# An antibody Fv against a DUF1801 domain-containing protein from *Nocardia cyriacigeorgica*

## The target and its site

The target is a DUF1801 domain-containing protein from *Nocardia cyriacigeorgica*; the sequence shown may be one domain of it. DUF marks a domain of unknown function.

Target: MTAKPTTVDTYIAGFPDDVRPVLNGLRATIRATLPDAEETIRYDIPTYRLHDHNVVHFAGWKHHISLYPVPEGDAELTRALARYQTGKGTLKFPLGEPIPEELIIRIVTLLAER

The binder is an antibody Fv, a heavy (H:) and a light (L:) variable domain. Binder residues carry these prefixes and target residues carry none. Numbering is sequential along each chain, not an antibody scheme.

Starting binder: VH: QVQLQQSRAELARPGASVKMSCKASGYIFGMQDVQWVKQRPGQALEWIGYIHTMFGQSKNNQKFKDKATLTADKSSSTAYMQLSSLTSDDSAVYYCAREIDEDSYWGQGTTLTVSS VL: DIVLTQSPAILSVTPGDSVSLSCRASQSVNDWLHWYQQRSHESPRLLITYSSDLASGIPSRFSGNGSGTDFTLNINSVETEDFGMYFCQQSYGLPLTFGGGTKLEIK

Co-folded model of the target and the binder:
């Protein structure tokens, strides 16, 4: 029986070698965007907290990464997210494609402002 | 083991409303949405919409925006779907489903019969 | 909406035959195409996720392939428990859509 991860380091270590760099890149982007956030594990996934509330979560999967929650915004944001907001009310970014760093920064910034 | 229990079959008159439930038990990844699907006899499945129980975010298929209202009670792990202004076209089996990325978990279905 | 067209509508076979079911999407869905089995009076059961990944507990006689617009579900050596309906579903774009299904029936 494998213990559930309690740190983002151990969470990412549980992924295949070809996925870990993508997750570490996403982690780095979030940490750079939210330098004051507490990095922790909630709901079994990496979680970033400010002022005693959860700001953003990410998870790795076999074919994509996901980001939670979906930020609210104007029509321009809705169009930018449409490709990634498929099927499940989450943002999904395929692993076979470059992760859109500028969009990730925008998402994380918006989630932190609420 | 994840299990989804849906409410019992409904018989309704045209013009009425019904509210069905989908209760989860067992281990559930807390960031999952609950999806609702309609199946009329001998026809394809139709996606109605989802609700994210933790955040309360929902989105309906445009076809169902005035028909279905999705709500949830996160403390009881229960999702609800209310169907309004019922017609005979609403007679179908309705399924709820939750997906962990590479698995899916379906309720047993709730049969709705709308008859005049 | 992304339309999924399944063929054939009905496939009559003898147990032990090998078969392929087709699903064609009206636009690319990358590999975000999933296959479900539905036996009479049962809920859908996930067989294949992301075009080719076997779902938990599904026998290896099931396999899938394809990407973009053309997808195939393969059943090697059909068993009597395999008769029923088969649906494809895409999760690339909203609304989620399902194919019309292929009925696999005994010859």
């Amino acid at each position: 029986m494998t213990a559930k991860p309690t740190t983002v380091d151990t969470y990412i270590a549980g992924f295949p070698d070809d996925v870990r760099p993508v997750l570490n890149g996403l982690r780095a982007t979030i940490r750079a965007t939210l330098p004051d956030a507490e990095e922790t594990i909630r709901y079994d996934i990496p979680t970033y907290r400010l002022h005693d509330h959860n700001v953003v979560h990410f998870a790795g999967w076999k074919h994509h990464i996901s980001l939670y929650p979906v930020p609210e915004g104007d029509a321009e944001l809705t169009r930018a997210l449409a490709r990634y907001q498929t099927g499940k009310g989450t943002l999904k970014f395929p692993l076979g494609e470059p992760i859109p760093e500028e969009l990730i920064i925008r998402i994380v910034t918006l989630l932190a402002e609420r | 083991q994840v299990q989804l229990q849906q409410s019992r079959a409904e018989l309704a008159r045209p013009g009425a409303s019904v509210k069905m439930s989908c209760k989860a038990s067992g281990y559930i990844f807390g960031m999952q949405d609950v999806q609702w699907v309609k199946q009329r006899p001998g026809q394809a499945l139709e996606w109605i919409g989802y609700i994210h129980t933790m955040f309360g975010q929902s989105k309906n298929n445009q076809k169902f925006k005035d028909k279905a209202t999705l709500t949830a009670d996160k403390s009881s792990s229960t999702a609800y779907m209310q169907l309004s202004s019922l017609t005979s076209d609403d007679s179908a089996v309705y399924y709820c489903a939750r997906e962990i990325d590479e698995d899916s978990y379906w309720g047993q279905g709730t049969t709705l019969t709308v008859s005049s | 909406d992304i339309v999924l067209t399944q063929s054939p509508a009905i496939l009559s076979v003898t147990p032990g035959d090998s078969v392929s079911l087709s699903c064609r999407a009206s636009q690319s869905v990358n590999d975000w195409l999933h296959w479900y089995q539905q036996r009479s009076h049962e809920s859908p059961r996930l067989l294949i996720t992301y075009s080719s990944d076997l779902a938990s507990g599904i026998p290896s006689r099931f396999s899938g392939n394809g990407s973009g617009t053309d997808f195939t579900l393969n059943i090697n050596s059909v068993e009597t428990e395999d008769f029923g309906m088969y649906f494809c579903q895409q999760s690339y774009g909203l609304p989620l859509t399902f194919g019309g299904g292929t009925k696999l029936e005994i010859k």

The site combines strand residues (I45, H57, H64, Y68, K92), a short helical stretch (A82, R83, Y84) and loops holding Y43, W61 to H63, and Q85 to T90. It therefore offers aromatic rings, exposed lysines and a glycine-containing loop. Every structure and every verdict on binding below is computed, not measured. Each variant is compared with the incumbent, the best design so far, which at first is the starting binder.

## CDR-H1 and CDR-H3 around Y43 and W61

The first variant carries H:M31→L/L:S91→Y/L:Y92→H. In the incumbent, H:M31 in CDR-H1 packs against Y43, I45 and Y68. In CDR-L3, the backbone of L:S91 hydrogen-bonds to T86, while L:Y92 only grazes R83 and T86. Introducing these changes into the binder is predicted to decrease its affinity for the target, so the incumbent stays. The model settles on no reliable pose, leaving the new contacts unreadable. One possible cause is the bulk of tyrosine at L:91, where serine sits close to T86.

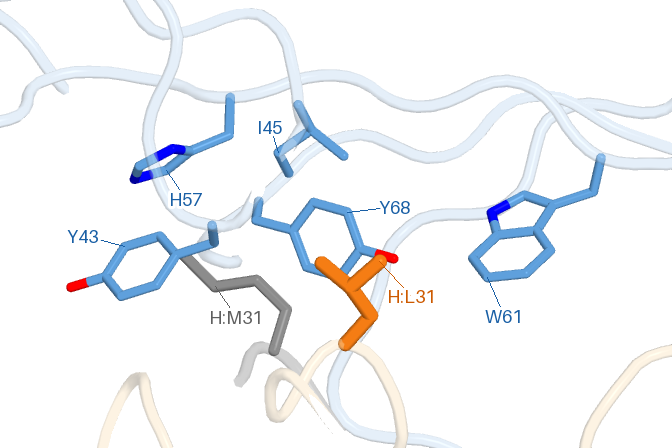
Close-up of H:M31→L, with the old side chain in gray, the new one in orange and target residues Y43, I45, H57, W61 and Y68 in blue. Here and below, any dashes link polar atoms that lie close in one sampled model; only those that persist from model to model count as bonds in the text.

The next variant is H:D33→T/H:D101→E/L:Y92→T. H:D33 (CDR-H1) lies on K88, and its side chain hydrogen-bonds to the backbone of G89; H:D101 (CDR-H3) packs on W61; L:Y92 makes only its slight contact. Next to the incumbent, this variant is predicted to bind the target worse, and it is not carried forward. No dependable pose emerges. Threonine removes a negative charge beside K88, which may contribute, but the three changes cannot be separated.

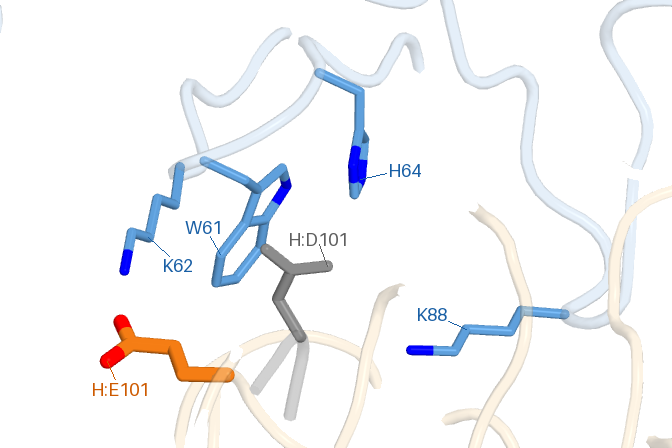
Close-up of H:D101→E, laid onto the earlier design's pose, with target residues W61, K62, H64 and K88.

H:M31→I/H:D101→N returns to two of these positions, replacing the methionine that covers Y43, I45 and Y68 and the aspartate on W61. The interface after these changes is, by prediction, plausibly less stable, and the incumbent remains. Again the pose is too uncertain to read. Isoleucine is still hydrophobic but shaped differently from methionine, and asparagine lacks aspartate's charge; either could matter.

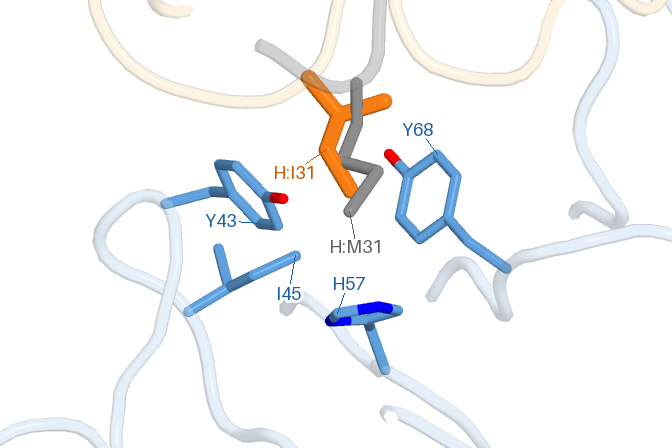
Close-up of H:M31→I, with target residues Y43, I45, H57 and Y68.

In H:Y27→N/H:I100→T/H:D101→N, the CDR-H1 residue H:Y27 has no lasting target contact, H:I100 in CDR-H3 brushes K88, and H:D101 again rests on W61. Once these changes are made, the binder is expected to grip the target more loosely than the incumbent does, so they are dropped. No trustworthy new contacts are available. The loss of acidic charge at H:101 is a plausible factor, as this site is rich in lysine.

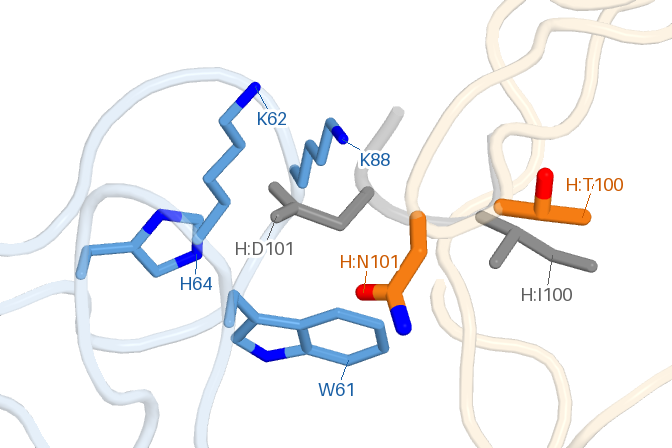
Close-up of H:D101→N and H:I100→T, laid onto the earlier design's pose, with target residues W61, K62, H64 and K88.

## The K62 to H64 edge

H:E102→A/L:Y50→F/L:Y92→S/L:G93→L changes both chains. H:E102 (CDR-H3) lightly touches K62 and H63. L:Y50 (CDR-L2) packs on H63 and hydrogen-bonds to H64. L:Y92 has its faint contact with R83 and T86, and L:G93 has none that lasts. If the binder undergoes these changes, its complex with the target is predicted to form less readily, and the incumbent stands. The pose is unresolved. Phenylalanine lacks the hydroxyl that tyrosine can use for hydrogen bonding, one likely cost among four changes.

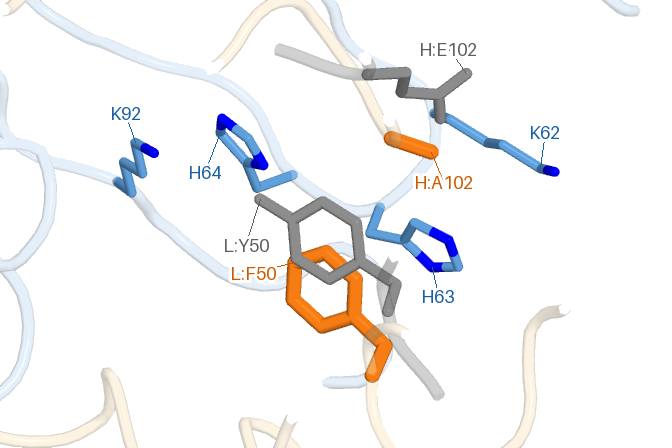
Close-up of L:Y50→F and H:E102→A, with target residues K62, H63, H64 and K92.

H:Y27→F/H:F29→L/H:F55→Y/H:D101→E comes next. H:Y27 and H:F29, both in CDR-H1, hold no steady contact; H:F55 in CDR-H2 packs on H57 and P69; H:D101 packs on W61. Introducing these changes is predicted to leave the binder's affinity for the target about unchanged, so the incumbent is kept. H:Y55 adds a hydrogen bond to H57 while staying on P69. H:E101 touches W61 and H64, hydrogen-bonds to H64 and forms a salt bridge with K92. The contacts do not explain why these additions bring no predicted gain.

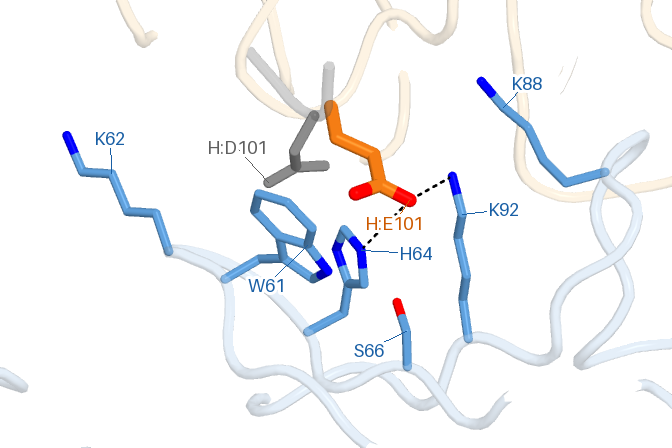
Close-up of H:D101→E, with target residues W61, K62, H64, S66, K88 and K92.

## CDR-H1 and CDR-H2 over Y43 and the G87 to T90 loop

H:G30→P/H:S58→R alters two residues, in CDR-H1 and CDR-H2, that make no steady target contact. Next to the incumbent, this variant is predicted to bind the target better, and it becomes the new incumbent. H:P30 now packs on Y43, whereas H:R58 still touches nothing consistently; L:D53 loses its contact and salt bridge with K62. Proline offers a nonpolar surface to the tyrosine ring that glycine lacks, a likely but unisolated source of the gain.

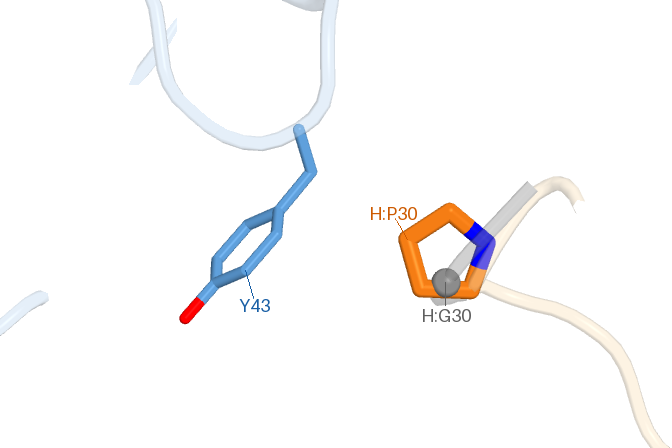
Close-up of H:G30→P, with target residue Y43.

H:D33→E/H:M54→I builds on that design. H:D33 packs on K88 and G89 and bonds through its side chain to the backbone of G89, while H:M54 (CDR-H2) packs on Y43. The interface after these changes is, by prediction, plausibly more stable, and both are carried forward. H:E33 stays on G89 and hydrogen-bonds to T90; H:I54 keeps Y43. H:F55 gains H57 and H:I100 gains W61, though H:E99 loses a salt bridge with K92. Glutamate's longer side chain probably helps it reach T90, but the pair was not split.

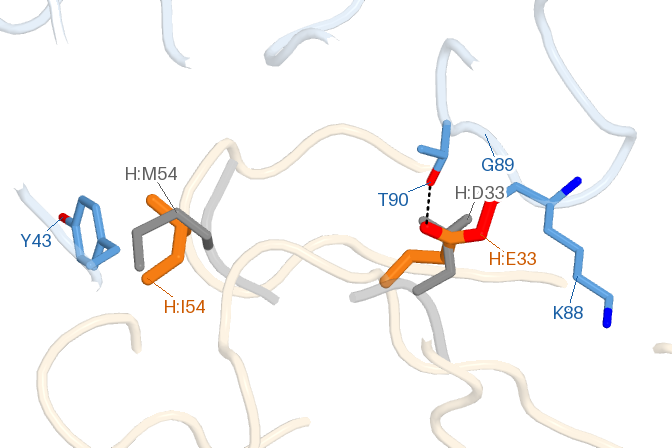
Close-up of H:D33→E and H:M54→I, with target residues Y43, K88, G89 and T90.

In H:F55→Y/L:W32→Q/L:Y92→F/L:P95→D, H:F55 covers H57, Y68 and P69, and L:W32 in CDR-L1 packs on R83 and T86. L:Y92 and L:P95, both in CDR-L3, have no steady contact. Once these changes are made, the binder is expected to grip the target more tightly than the incumbent does, and all four are kept. H:Y55 hydrogen-bonds to H57 and still packs on H57 and P69, and L:D53 gains a hydrogen bond to H63. L:Q32 barely meets T86, and the other two stay idle. The tyrosine hydroxyl adds polarity suited to a histidine, yet the same change brought no predicted gain in earlier company, so the improvement is only partly explained.

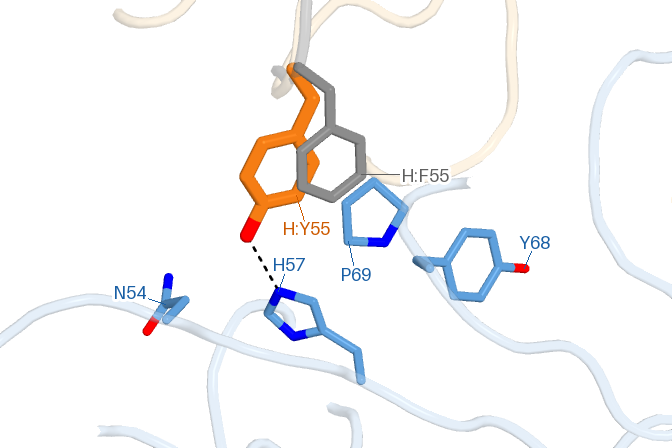
Close-up of H:F55→Y, with target residues N54, H57, Y68 and P69.

## CDR-H2 and the tip of CDR-H3

H:F29→L/H:Y50→G trims two aromatic residues: H:F29, now packed on I45, W61 and Y68, and H:Y50 (CDR-H2), packed on K88 and G89. If the binder undergoes these changes, its complex with the target is predicted to form far less readily, and the incumbent remains. H:L29 keeps I45 and W61 but loses Y68, while H:G50 touches nothing steadily. The pose shifts, and the salt bridge from H:E99 to K88 disappears. Loss of side-chain bulk at both positions is the simplest reading.

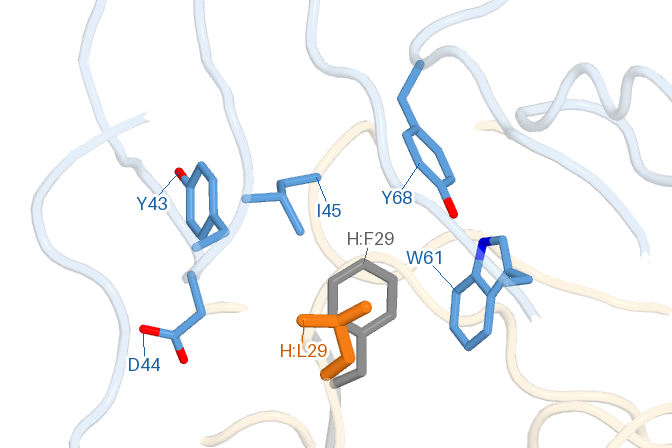
Close-up of H:F29→L, with target residues Y43, D44, I45, W61 and Y68.

H:E33→D/H:I54→Y/H:I100→P replaces the glutamate that packs on K88 and hydrogen-bonds to T90, the isoleucine on Y43, and the CDR-H3 isoleucine on W61. Introducing these changes is predicted to decrease the binder's affinity for the target sharply, so none is kept. The model gives no firm pose. Tyrosine may be too large for the place isoleucine fills, though the combination leaves this open.

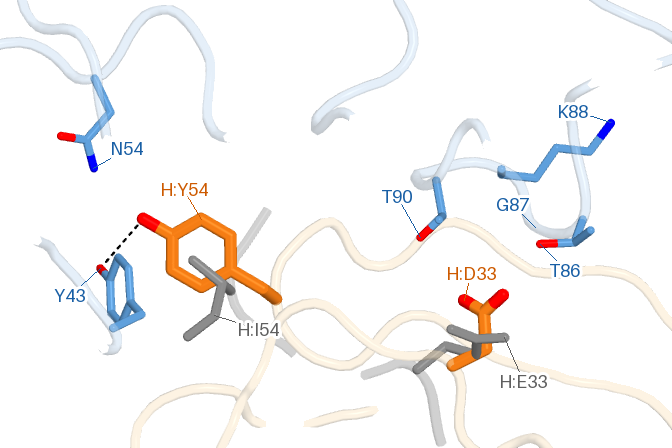
Close-up of H:E33→D and H:I54→Y, with target residues Y43, N54, T86, G87, K88 and T90.

H:I54→Q/H:I100→P affects the same contacts with Y43 and W61, leaving H:E33 in place. Next to the incumbent, this variant is predicted to bind the target far worse, and it is set aside. Its pose is likewise unreliable. Glutamine puts a polar group where a hydrophobic side chain met an aromatic ring, a probable penalty that cannot be separated from the proline's effect.

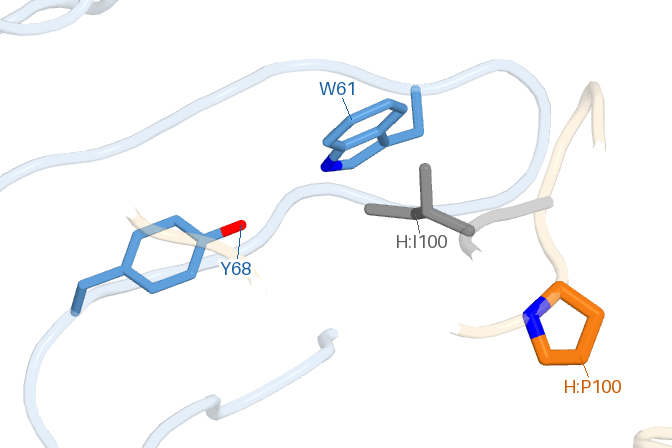
Close-up of H:I100→P, with target residues W61 and Y68.

## CDR-L1 and its neighbors

H:E102→D/L:Q32→W shortens an acid that packs on K62 and forms a salt bridge with it, and replaces the glutamine that barely touches T86. The interface after these changes is, by prediction, plausibly about as stable as before, and the incumbent stays. H:D102 preserves the salt bridge, L:W32 packs on T86, and H:D101 gains W61. Keeping the negative charge probably explains why the shorter acid is tolerated.

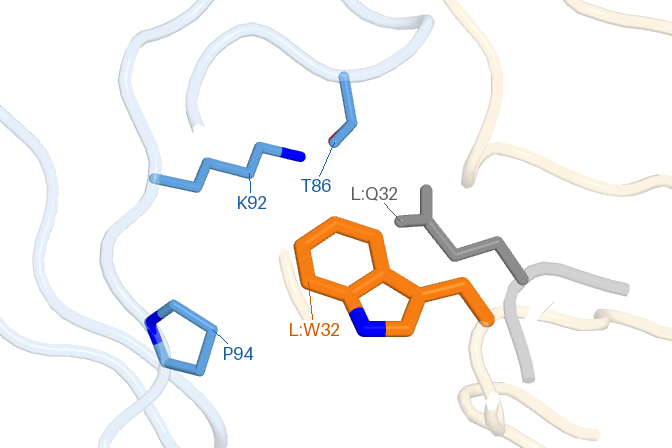
Close-up of L:Q32→W, with target residues T86, K92 and P94.

H:P30→L/L:D53→S replaces the proline on Y43 and the CDR-L2 aspartate that hydrogen-bonds to H63. Once these changes are made, the binder is expected to grip the target much more loosely than the incumbent does, and they are discarded. No secure pose is found. Serine is shorter than aspartate and uncharged, which may weaken this histidine- and lysine-lined edge, but leucine's share is unknown.

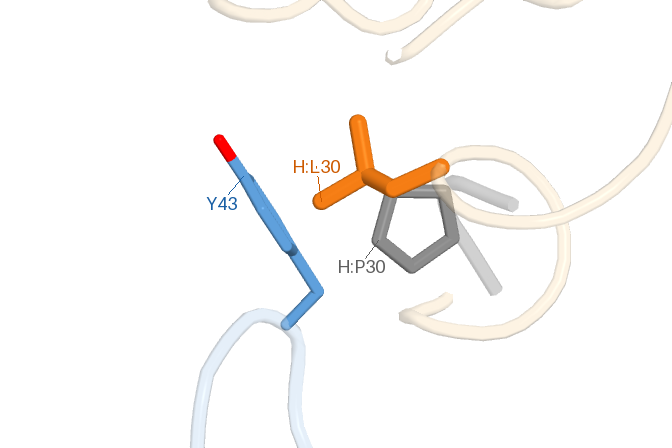
Close-up of H:P30→L, with target residue Y43.

H:Y50→D/H:I100→P/L:Q32→W replaces the tyrosine on K88 and G89, the isoleucine on W61 and the glutamine grazing T86. If the binder undergoes these changes, its complex with the target is predicted to form more readily, and the variant becomes the incumbent. L:W32 now packs on Y84, Q85, T86 and K92, whereas H:D50 and H:P100 make only light contacts. The pose shifts: H:Q32 gains W61 and H:E33 gains G87 and the backbone of G89, while salt bridges from H:E99 to K88 and H:E102 to K62 are lost. Tryptophan's broad aromatic surface is a likely contributor, not a proven one.

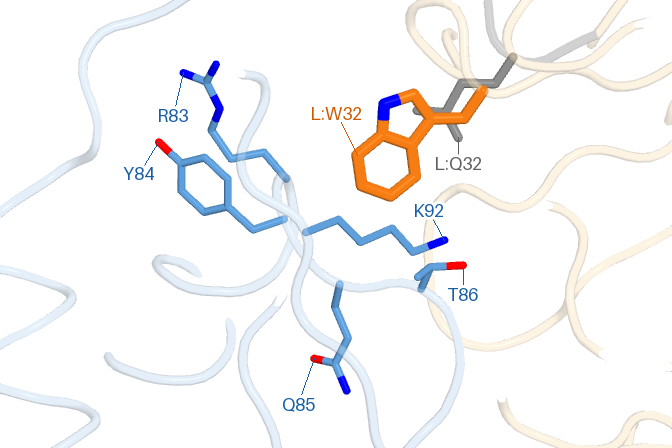
Close-up of L:Q32→W, with target residues R83, Y84, Q85, T86 and K92.

## The acids near K92, and the light-chain flank

H:E33→L/H:Y55→E/H:E99→S/H:D101→N touches four working residues. H:E33 packs on G87 and G89 and hydrogen-bonds to G89 and T90; H:Y55 packs on H57 and P69 and hydrogen-bonds to H57. H:E99 forms a salt bridge with K92, as does H:D101, which also meets W61 and H64. Introducing these changes is predicted to decrease the binder's affinity for the target greatly, so the incumbent stays. In a different pose, H:E55 takes over W61, H64 and K92, H:N101 moves to Y43, H:L33 barely touches D44, and H:S99 contacts nothing steadily. Removing three acids near lysines is a likely cost that one new glutamate does not offset.

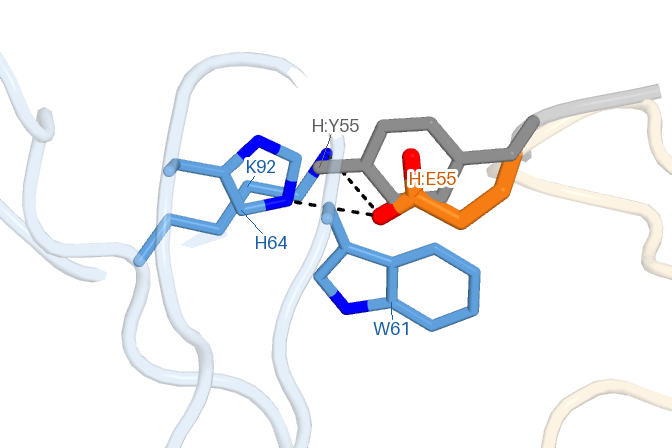
Close-up of H:Y55→E, with the old binder laid onto the new pose and target residues W61, H64 and K92.

H:E99→L/L:W32→L/L:S91→T removes the salt bridge to K92, the tryptophan spread over Y84 to T86 and K92, and the serine whose backbone bonds to T86. Next to the incumbent, this variant is predicted to bind the target far worse, and the changes are not kept. H:L99 and L:L32 have no steady contact, and L:T91 only skims T86. L:Y50 regains H63 and H64, without rescuing the prediction. Leucine supplies neither the charge of glutamate nor the aromatic surface of tryptophan.

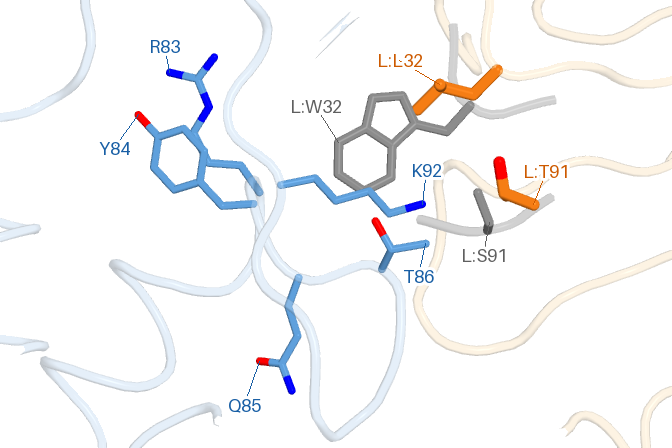
Close-up of L:W32→L and L:S91→T, with target residues R83, Y84, Q85, T86 and K92.

## What this target wants from a binder

The overall best is the H:Y50→D/H:I100→P/L:Q32→W variant, predicted to bind far better than the starting binder. Relative to that start it carries H:G30→P, H:D33→E, H:Y50→D, H:M54→I, H:F55→Y, H:S58→R, H:I100→P, L:Y92→F and L:P95→D; L:W32 is the original residue restored.

Final binder: VH: QVQLQQSRAELARPGASVKMSCKASGYIFPMQEVQWVKQRPGQALEWIGDIHTIYGQRKNNQKFKDKATLTADKSSSTAYMQLSSLTSDDSAVYYCAREPDEDSYWGQGTTLTVSS VL: DIVLTQSPAILSVTPGDSVSLSCRASQSVNDWLHWYQQRSHESPRLLITYSSDLASGIPSRFSGNGSGTDFTLNINSVETEDFGMYFCQQSFGLDLTFGGGTKLEIK

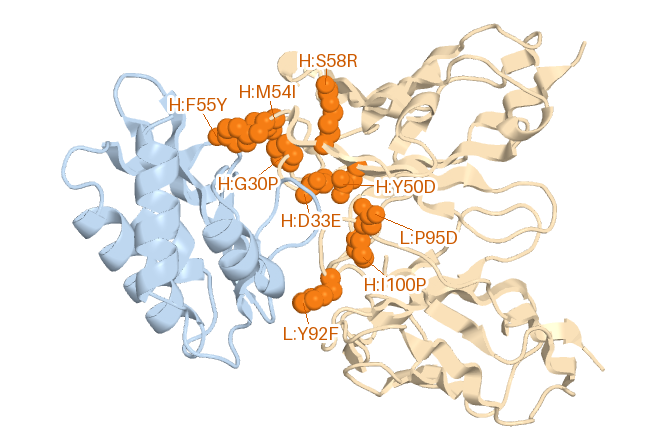
The whole final complex, with the target in pale blue, the binder in pale orange and the side chains that differ from the start as orange spheres.

Around Y43, I45 and Y68, the predictions favor a compact hydrophobic surface: proline at H:30, methionine at H:31 and isoleucine at H:54, with H:F29 alongside. Leucine at H:30 or H:31, and tyrosine or glutamine at H:54, appear only in variants predicted to be worse. Tyrosine suits H:55, where it meets H57 and P69.

The lysines and the glycine-containing loop favor acids. Glutamate at H:33 reaches G89 and T90, H:E99 and H:D101 pair with K92, and H:102 seems to need an acid of either length near K62. Neutral replacements at these positions are best avoided, although every one was tested in company. L:D53 also pairs with K62 in the final model.

On the light chain, tryptophan at L:32 covers Y84 to T86 and K92. Glutamine there is tolerated in some settings, while leucine appears in a much weaker prediction. Serine at L:91 is the safer choice for its backbone bond to T86, and tyrosine at L:50 for its contacts with H64 and K92.

Some positions depend on context. At H:50, aspartate belongs to the best design, while glycine accompanies a steep predicted loss. Proline at H:100 occurs in both strong and poor predictions, so it is best judged together with its neighbors.